Designing a minibinder for 5-formyltetrahydrofolate cyclo-ligase

The target is 5-formyltetrahydrofolate cyclo-ligase from Mycoplasmatota.

Target sequence: MQSKQIVRKQLIELAKQFASTPKKQIVDQQLTKLVYQFIKTKDYQKIGVFSSLFYEYDTSELINLLLEEDYQIYLPRVDNNEMNFYQIKQLDFSFDLKYQIKQPLVNEQLLNNHLDLFIVPLVGYNSNQLRLGHGKGYYDRFFNNLKYSNYKISVAYDFMLNNQFQAQDHDVKIDKIFCVTNLE

Starting binder: DDDVTYRVTVELEDENGEKVHVADVVLDRGGKAVIKENTESSIPFNNRAFGKIVEIIKEVWKELQAQ

Folding the sequences together gives this model.
Amino acid sequence: MQSKQIVRKQLIELAKQFASTPKKQIVDQQLTKLVYQFIKTKDYQKIGVFSSLFYEYDTSELINLLLEEDYQIYLPRVDNNEMNFYQIKQLDFSFDLKYQIKQPLVNEQLLNNHLDLFIVPLVGYNSNQLRLGHGKGYYDRFFNNLKYSNYKISVAYDFMLNNQFQAQDHDVKIDKIFCVTNLE
Amino acid sequence: DDDVTYRVTVELEDENGEKVHVADVVLDRGGKAVIKENTESSIPFNNRAFGKIVEIIKEVWKELQAQ
Repeated sequence: MQSKQIVRKQLIELAKQFASTPKKQIVDQQLTKLVYQFIKTKDYQKIGVFSSLFYEYDTSELINLLLEEDYQIYLPRVDNNEMNFYQIKQLDFSFDLKYQIKQPLVNEQLLNNHLDLFIVPLVGYNSNQLRLGHGKGYYDRFFNNLKYSNYKISVAYDFMLNNQFQAQDHDVKIDKIFCVTNLE
Repeated sequence: DDDVTYRVTVELEDENGEKVHVADVVLDRGGKAVIKENTESSIPFNNRAFGKIVEIIKEVWKELQAQ
């Protein structure tokens, strides 16, 4: 077993390398179709998503598609070391050109953590579907403290499956992971 | 003067070379930008489009710093 920190670094580097290829956009479009089709088969209305980093699955197209279909979309925001979900009506961002910091704009008046579905970011996952995140613990603490039943899905690239990190009791288990492994 | 803001209308070229309005940006001299999607755009507001928007407003900000 390797430390989570070492494994995170390795997987993030692979994700950055993948993001530099034209294949990234094709894979993200395929994954968006799969996730959208899954959502359409369910009785969901309130969906938590995330604003993706450049090397993550690009959630922007899924978010826009769901907003056009009248789903209520929520994004996480961390305030005082606590993460909560807030509704958005469209994807708008603040960007700090000096420090290269991108942040989604949310409606701070529309906090709601009681959602039907959570689309959760991951750096990696193991064969038991335990999540490896960026190491700040926000999602782990959020789900461990959430009083409502919740369903969690994630989108992953094939290299993100990793059994070398030692999972812990507080790690989040993802209920369904979408991955495209047979690209030609 | 960080109190002054500049409004930037951002257009990108589509596959046919035609300019498409993709975002409206409010930029200050400190380099802080608010980027609002044009939801009627034929170009998807994805991470690739966002990167192109940032490059355009970075050039605007660079010119403002030279004044």

All structures and binding effects described here come from a prediction model, and none has been measured in a laboratory.

1. Q: The starting binder is the template, the best design so far. Its Thr39 touches target Gln90, Asn46 grazes target Asp58, Ser60 and Glu61, and Phe50 rests against target Phe93, Phe95 and Lys102. What does T39I/N46K/F50W do?

A: The mutant ranks far lower, with no reliable pose. Tryptophan may crowd the aromatic patch, though any of the three replacements could be responsible.

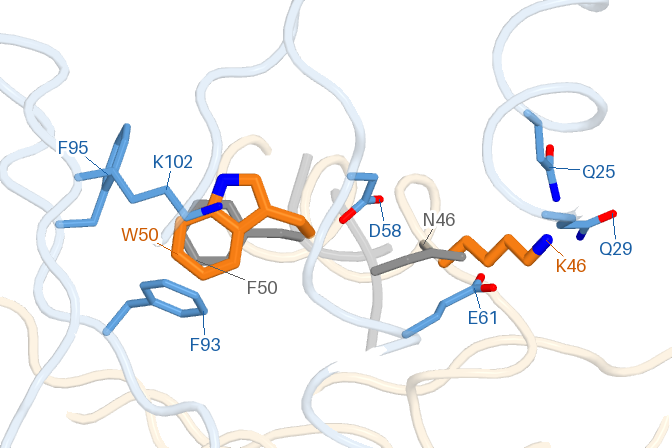
F50W and N46K overlaid on the template's pose near target Asp58, Glu61, Phe93 and Phe95, with old side chains gray, new ones orange and target residues blue. Each close-up shows one of several predicted models, with close polar atoms joined by dashes; the discussion ignores those that don't recur across predictions.

2. Q: On the binder's third strand, Lys32 brushes target Phe95 and Asp96, while Ile35 pairs its backbone with target Phe93. How does K32R/I35T fare?

A: It is much less likely to bind, by the model, which cannot place it confidently. Threonine can make the same backbone bonds, so the known contacts offer no clear explanation.

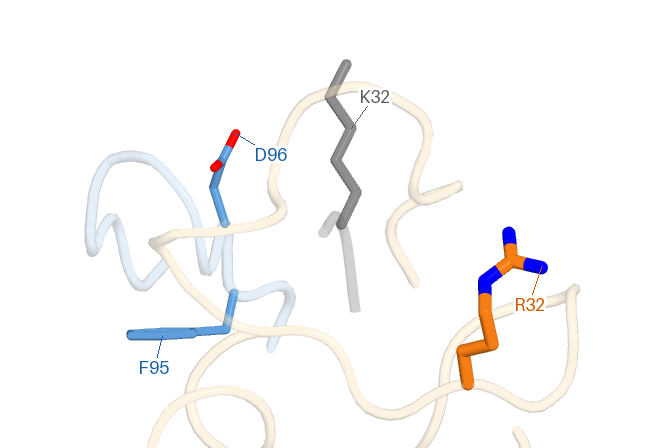
K32R overlaid on the template's pose beside target Phe95 and Asp96.

3. Q: Binder Gly31 pairs with the backbone of target Leu97, Val34 skims target Phe93, Ser94 and Leu105, and helical Trp61 contacts target Leu97 and Lys98. What follows from G31K/V34W/W61I?

A: The mutant is far inferior by the score and has no dependable pose. Added bulk on the strand may obstruct pairing, and isoleucine may cover less of Leu97.

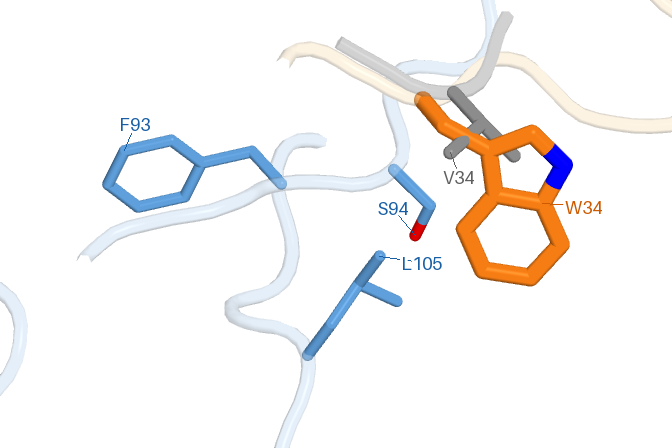
V34W overlaid on the template's pose near target Phe93, Ser94 and Leu105.

4. Q: Target Phe95 meets both the backbone of binder Ala33 and the side chain of binder Val54. What happens with A33V/V54Y?

A: It is predicted to weaken binding greatly. Both new side chains touch Phe95 and Leu97, but binder Phe50 leaves target Phe93 and binder Arg48 loses its hydrogen bond to target Gln25. The extra bulk probably disturbs a snug fit.

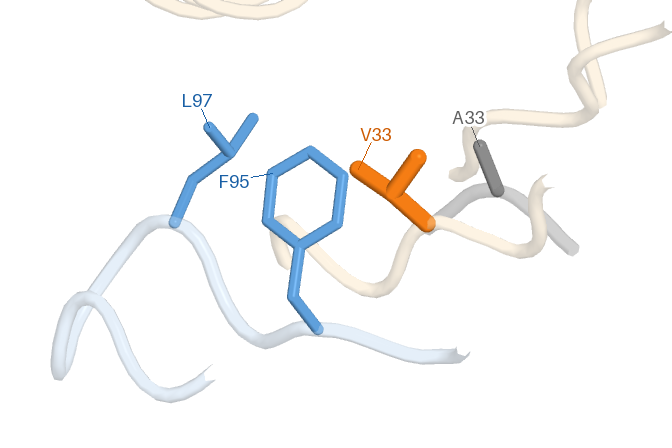
A33V beside target Phe95 and Leu97.

5. Q: Binder Arg7, on the first strand, has no lasting target contact, and Lys36 lies against target Asp92. Where does R7D/K36R rank?

A: It ranks higher and becomes the template. Arg36 forms a salt bridge with Asp92 and reaches target Leu105, while binder Lys32 gains a salt bridge to target Asp96. Better charge pairing is the likely reason, although Asp7, still without steady contact, may help indirectly.

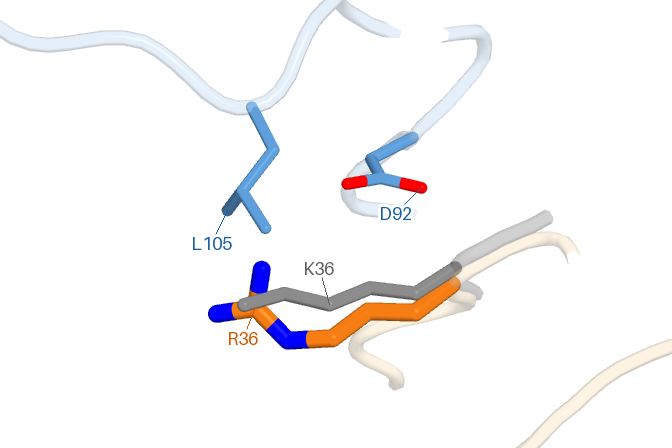
K36R with target Asp92 and Leu105.

6. Q: The binder's loop residue Phe45 sits on target Leu91 and Phe93, and its helical Ile57 on target Leu97. What is the effect of F45H/I57K?

A: It is predicted to destabilize the complex severely, and no convincing pose emerges. Both replacements bring polar groups to greasy surfaces, a plausible cost.

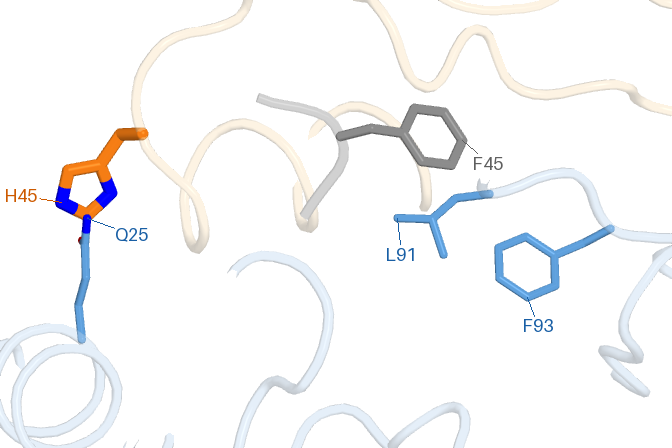
F45H overlaid on the template's pose near target Leu91 and Phe93.

7. Q: Binder Arg36 pairs with target Asp92, Glu37 hydrogen-bonds to target Gln90, Leu91 and Asp92, and Lys58 touches target Leu97. How does R36E/E37K/K58Q compare?

A: This mutant ranks far below the template. Lys37 and Gln58 find hydrogen bonds to target Asn64 and Gln100, respectively, but Glu36 puts a negative charge beside Asp92. Trading a salt bridge for repulsion probably outweighs those gains.

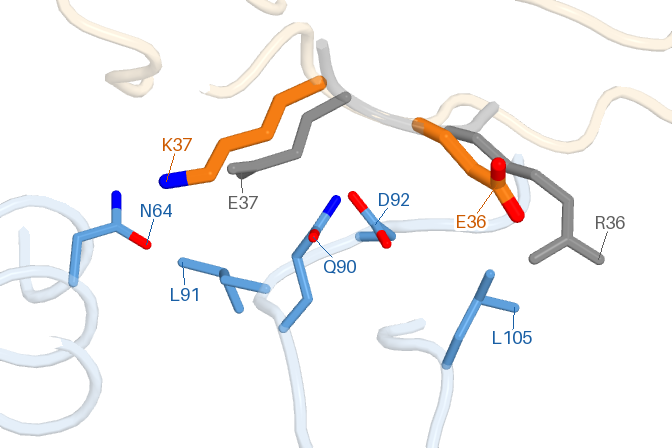
E37K and R36E near target Asn64, Gln90, Leu91 and Asp92.

8. Q: Binder Gly31 and Ile57 both meet target Leu97, while Phe50 covers target Phe93, Phe95 and Lys102. What comes of G31L/F50Y/I57K?

A: By the model, it is far less likely to bind, and its placement is uncertain. Leucine may crowd the glycine site, while the hydroxyl and the charge may suit their nonpolar surroundings poorly.

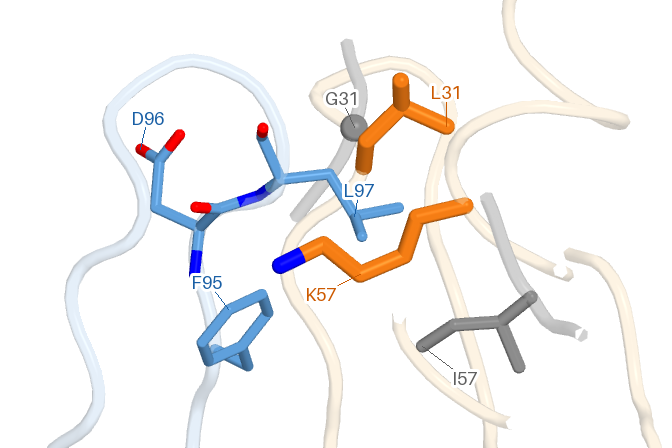
G31L and I57K overlaid on the template's pose near target Phe95, Asp96 and Leu97.

9. Q: Binder Phe45 and Phe50 share target Phe93, and Asn46 lightly touches target Asp58 and Ser60. What does F45L/N46P/F50L do?

A: The mutant is greatly inferior by the score, without a trustworthy pose. Leucines lack the broad faces of the rings, and proline may distort the loop.

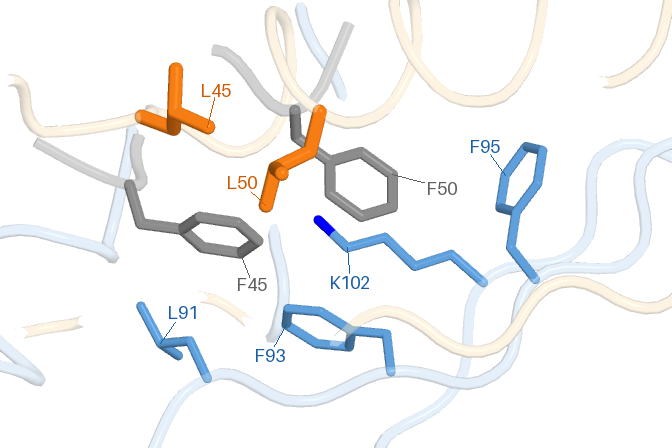
F50L and F45L overlaid on the template's pose near target Leu91, Phe93 and Phe95.

10. Q: Binder Leu27, on the second strand, grazes target Leu97, Ile57 presses against it, and Phe45 contacts target Leu91 and Phe93. How does L27D/F45L/I57M perform?

A: It ranks much lower, and the model settles on no pose. Aspartate could upset the binder's own hydrophobic packing, but the other replacements are also suspects.

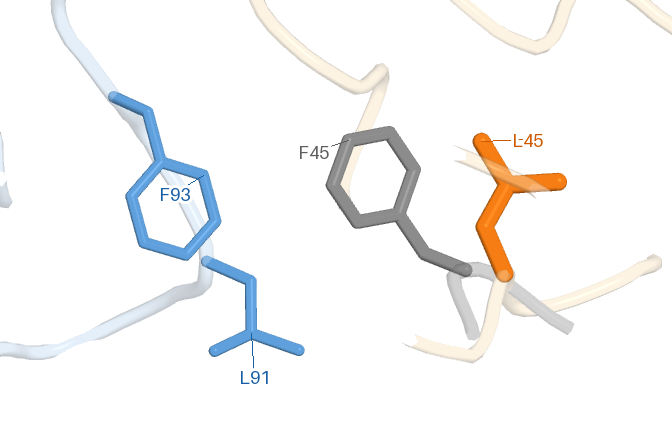
F45L overlaid on the template's pose beside target Leu91 and Phe93.

11. Q: Binder Ala33 pairs with target Phe95, and Asn47, in the helix, hydrogen-bonds to target Ser52 and Asp58. What about A33L/N47S?

A: It is predicted to weaken binding sharply, leaving the pose unresolved. Leucine may be too large, as valine may have been in mutant 4, and serine may fall short of Ser52.

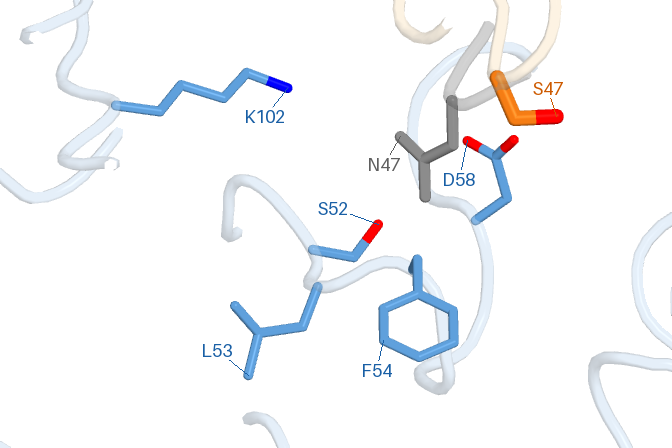
N47S overlaid on the template's pose near target Ser52, Asp58 and Lys102.

12. Q: Binder Asn46 skims target Asp58 and Ser60, Phe50 contacts target Phe93, Phe95 and Lys102, and Val54 touches Phe95. Where does N46H/F50D/V54T land?

A: It ranks lower, and the binder shifts. Thr54 keeps Phe95, but His46 only brushes target Ala19, and Asp50 lies against target Phe54 instead of the old partners. Losing the ring plausibly removes an anchor.

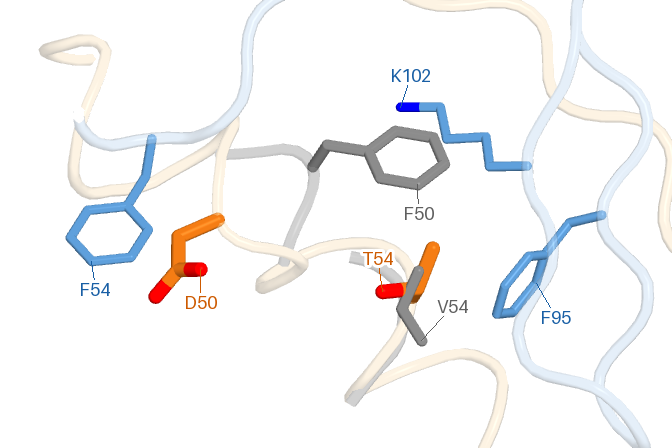
F50D and V54T near target Phe54, Phe95 and Lys102, with the old binder overlaid on the new pose.

13. Q: Binder Phe45 and Phe50 together cover target Leu91, Phe93, Phe95 and Lys102, with Asn46 near target Asp58. What results from F45L/N46D/F50M?

A: The replacements are predicted to destabilize the complex markedly. Leu45 loses Phe93, Met50 loses Phe95, and Asp46 sits close to the like-charged Asp58. Thinner packing and repulsion may both contribute.

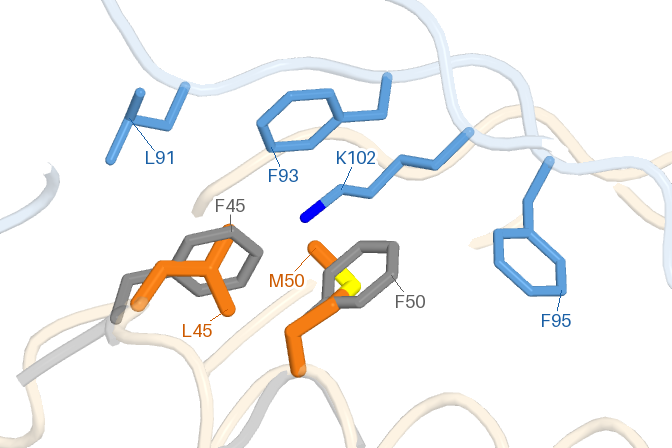
F50M and F45L with target Leu91, Phe93, Phe95 and Lys102.

14. Q: Binder Glu37 bonds to target Gln90, Leu91 and Asp92, Thr39 touches Gln90, and Asn46 grazes target Asp58 and Ser60. How does E37V/T39H/N46G fare?

A: It ranks about level, so the template stays. Val37 keeps the backbone bond to Asp92 and touches target Phe93, His39 bonds to the Leu91 backbone, and Gly46 remains peripheral. New contacts seem to offset lost ones.

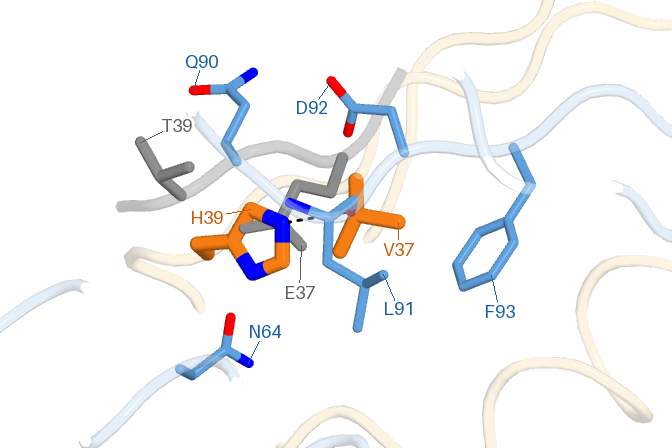
E37V and T39H near target Gln90, Leu91, Asp92 and Phe93.

15. Q: In the binder's helix, Lys58 and Trp61 both touch target Leu97, and Trp61 also reaches target Lys98. What does K58F/W61Y do?

A: Predicted binding is essentially unchanged, and the template is kept. Both new rings contact Leu97, though Tyr61 misses Lys98. This surface appears to accept different aromatic side chains.

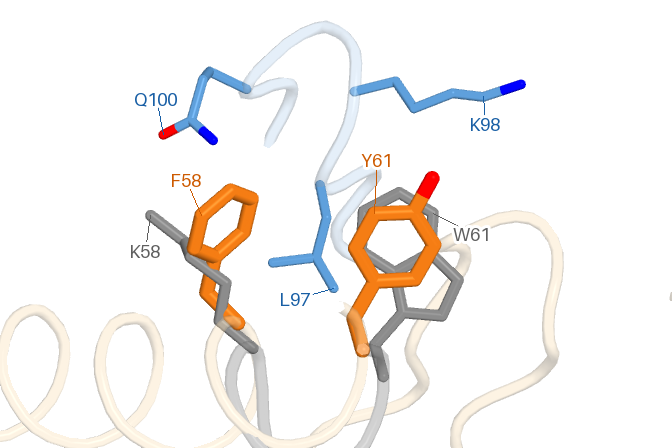
W61Y and K58F near target Leu97, Lys98 and Gln100.

16. Q: Binder Asp2 has no steady target partner, Glu37 bonds to target Gln90, Leu91 and Asp92, and Lys58 touches target Leu97. How does D2E/E37Q/K58F compare?

A: It is predicted to strengthen binding and becomes the template. Gln37 keeps the Leu91 and Asp92 bonds and adds one to target Asn64, while binder Asn46 gains one to target Glu61. Phe58 lies on Leu97, and Glu2 makes no steady contact. A neutral amide may suit the area around acidic Asp92, but no replacement is tested alone.

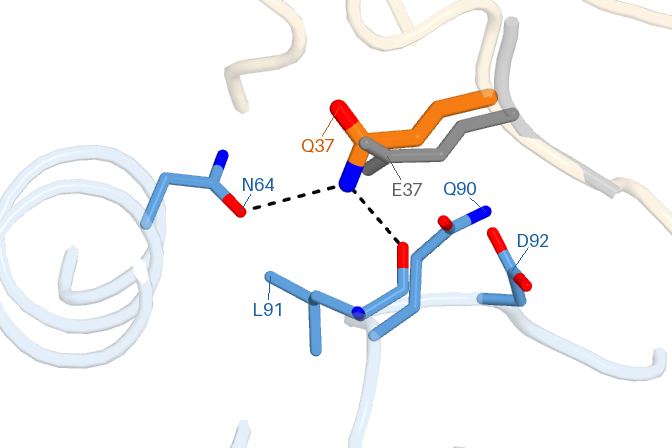
E37Q with target Asn64, Gln90, Leu91 and Asp92.

17. Q: Binder Lys32 forms a salt bridge with target Asp96, and Asn46 hydrogen-bonds to target Glu61. What follows from K32Q/N46M?

A: The mutant is much less likely to bind, by the model, and lacks a reliable pose. Glutamine cannot form the salt bridge, nor can methionine's side chain donate the hydrogen bond, so either loss may matter.

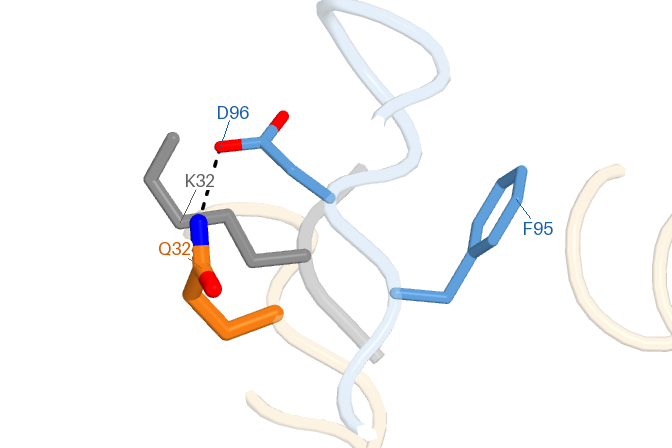
K32Q near target Phe95 and Asp96.

18. Q: Binder Lys32, Ala33 and Asn46 engage target Asp96, Phe95 and Glu61, respectively. Where does K32R/A33L/N46S rank?

A: It ranks far lower, with no confident placement. Arginine keeps the charge, so crowding by Leu33 is a plausible cause, though K32R also appears in the low-ranking mutant 2.

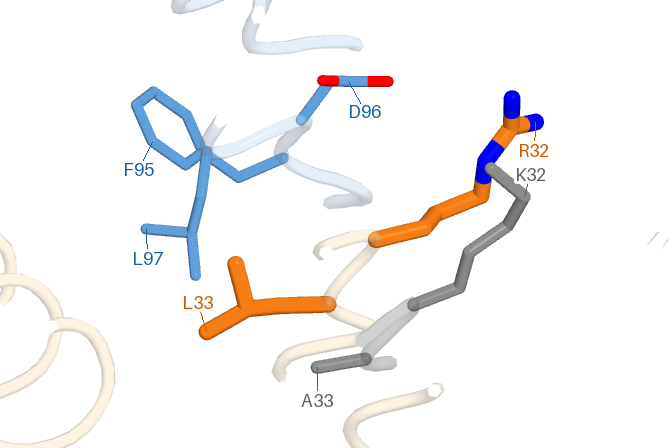
A33L and K32R near target Phe95, Asp96 and Leu97.

The best design is mutant 16, which carries D2E/R7D/K36R/E37Q/K58F. It ranks far above the start, and its interface is predicted with confidence.

Final binder: DEDVTYDVTVELEDENGEKVHVADVVLDRGGKAVIRQNTESSIPFNNRAFGKIVEIIFEVWKELQAQ

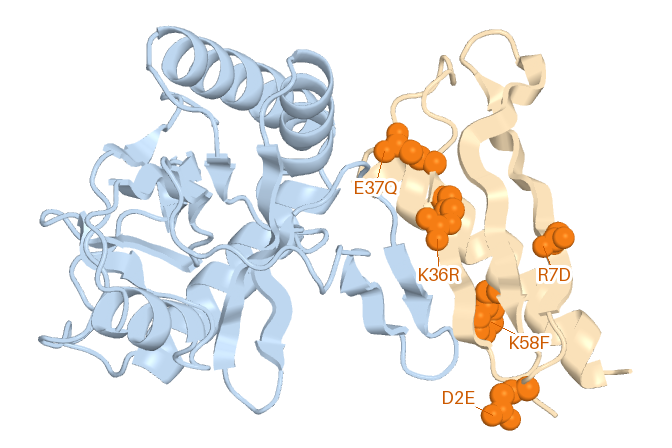
The final complex, with the target pale blue, the binder pale orange and side chains that differ from the start as orange spheres.

The predictions favor a binder strand whose positions 31, 33 and 35 pair with the backbone of target Leu97, Phe95 and Phe93, with small residues at 31 and 33. Lys32 and Arg36 supply positive charges for target Asp96 and Asp92. Gln37 adds hydrogen bonds, although position 37 tolerates other chemistry.

Alongside the strand, the model prefers binder Phe45 and Phe50 on target Phe93, with Phe50 and a compact Val54 on target Phe95. Ile57 and the rings at binder positions 58 and 61 cover target Leu97, while binder Asn46 and Asn47 bond to target Glu61, Ser52 and Asp58.

The changes to avoid appear to be acids facing target Asp92 or Asp58, added bulk at binder positions 31, 33 and 54, polar groups on the hydrophobic patch, and replacement of Phe45 or Phe50. Because every mutant combines replacements, these preferences remain inferences.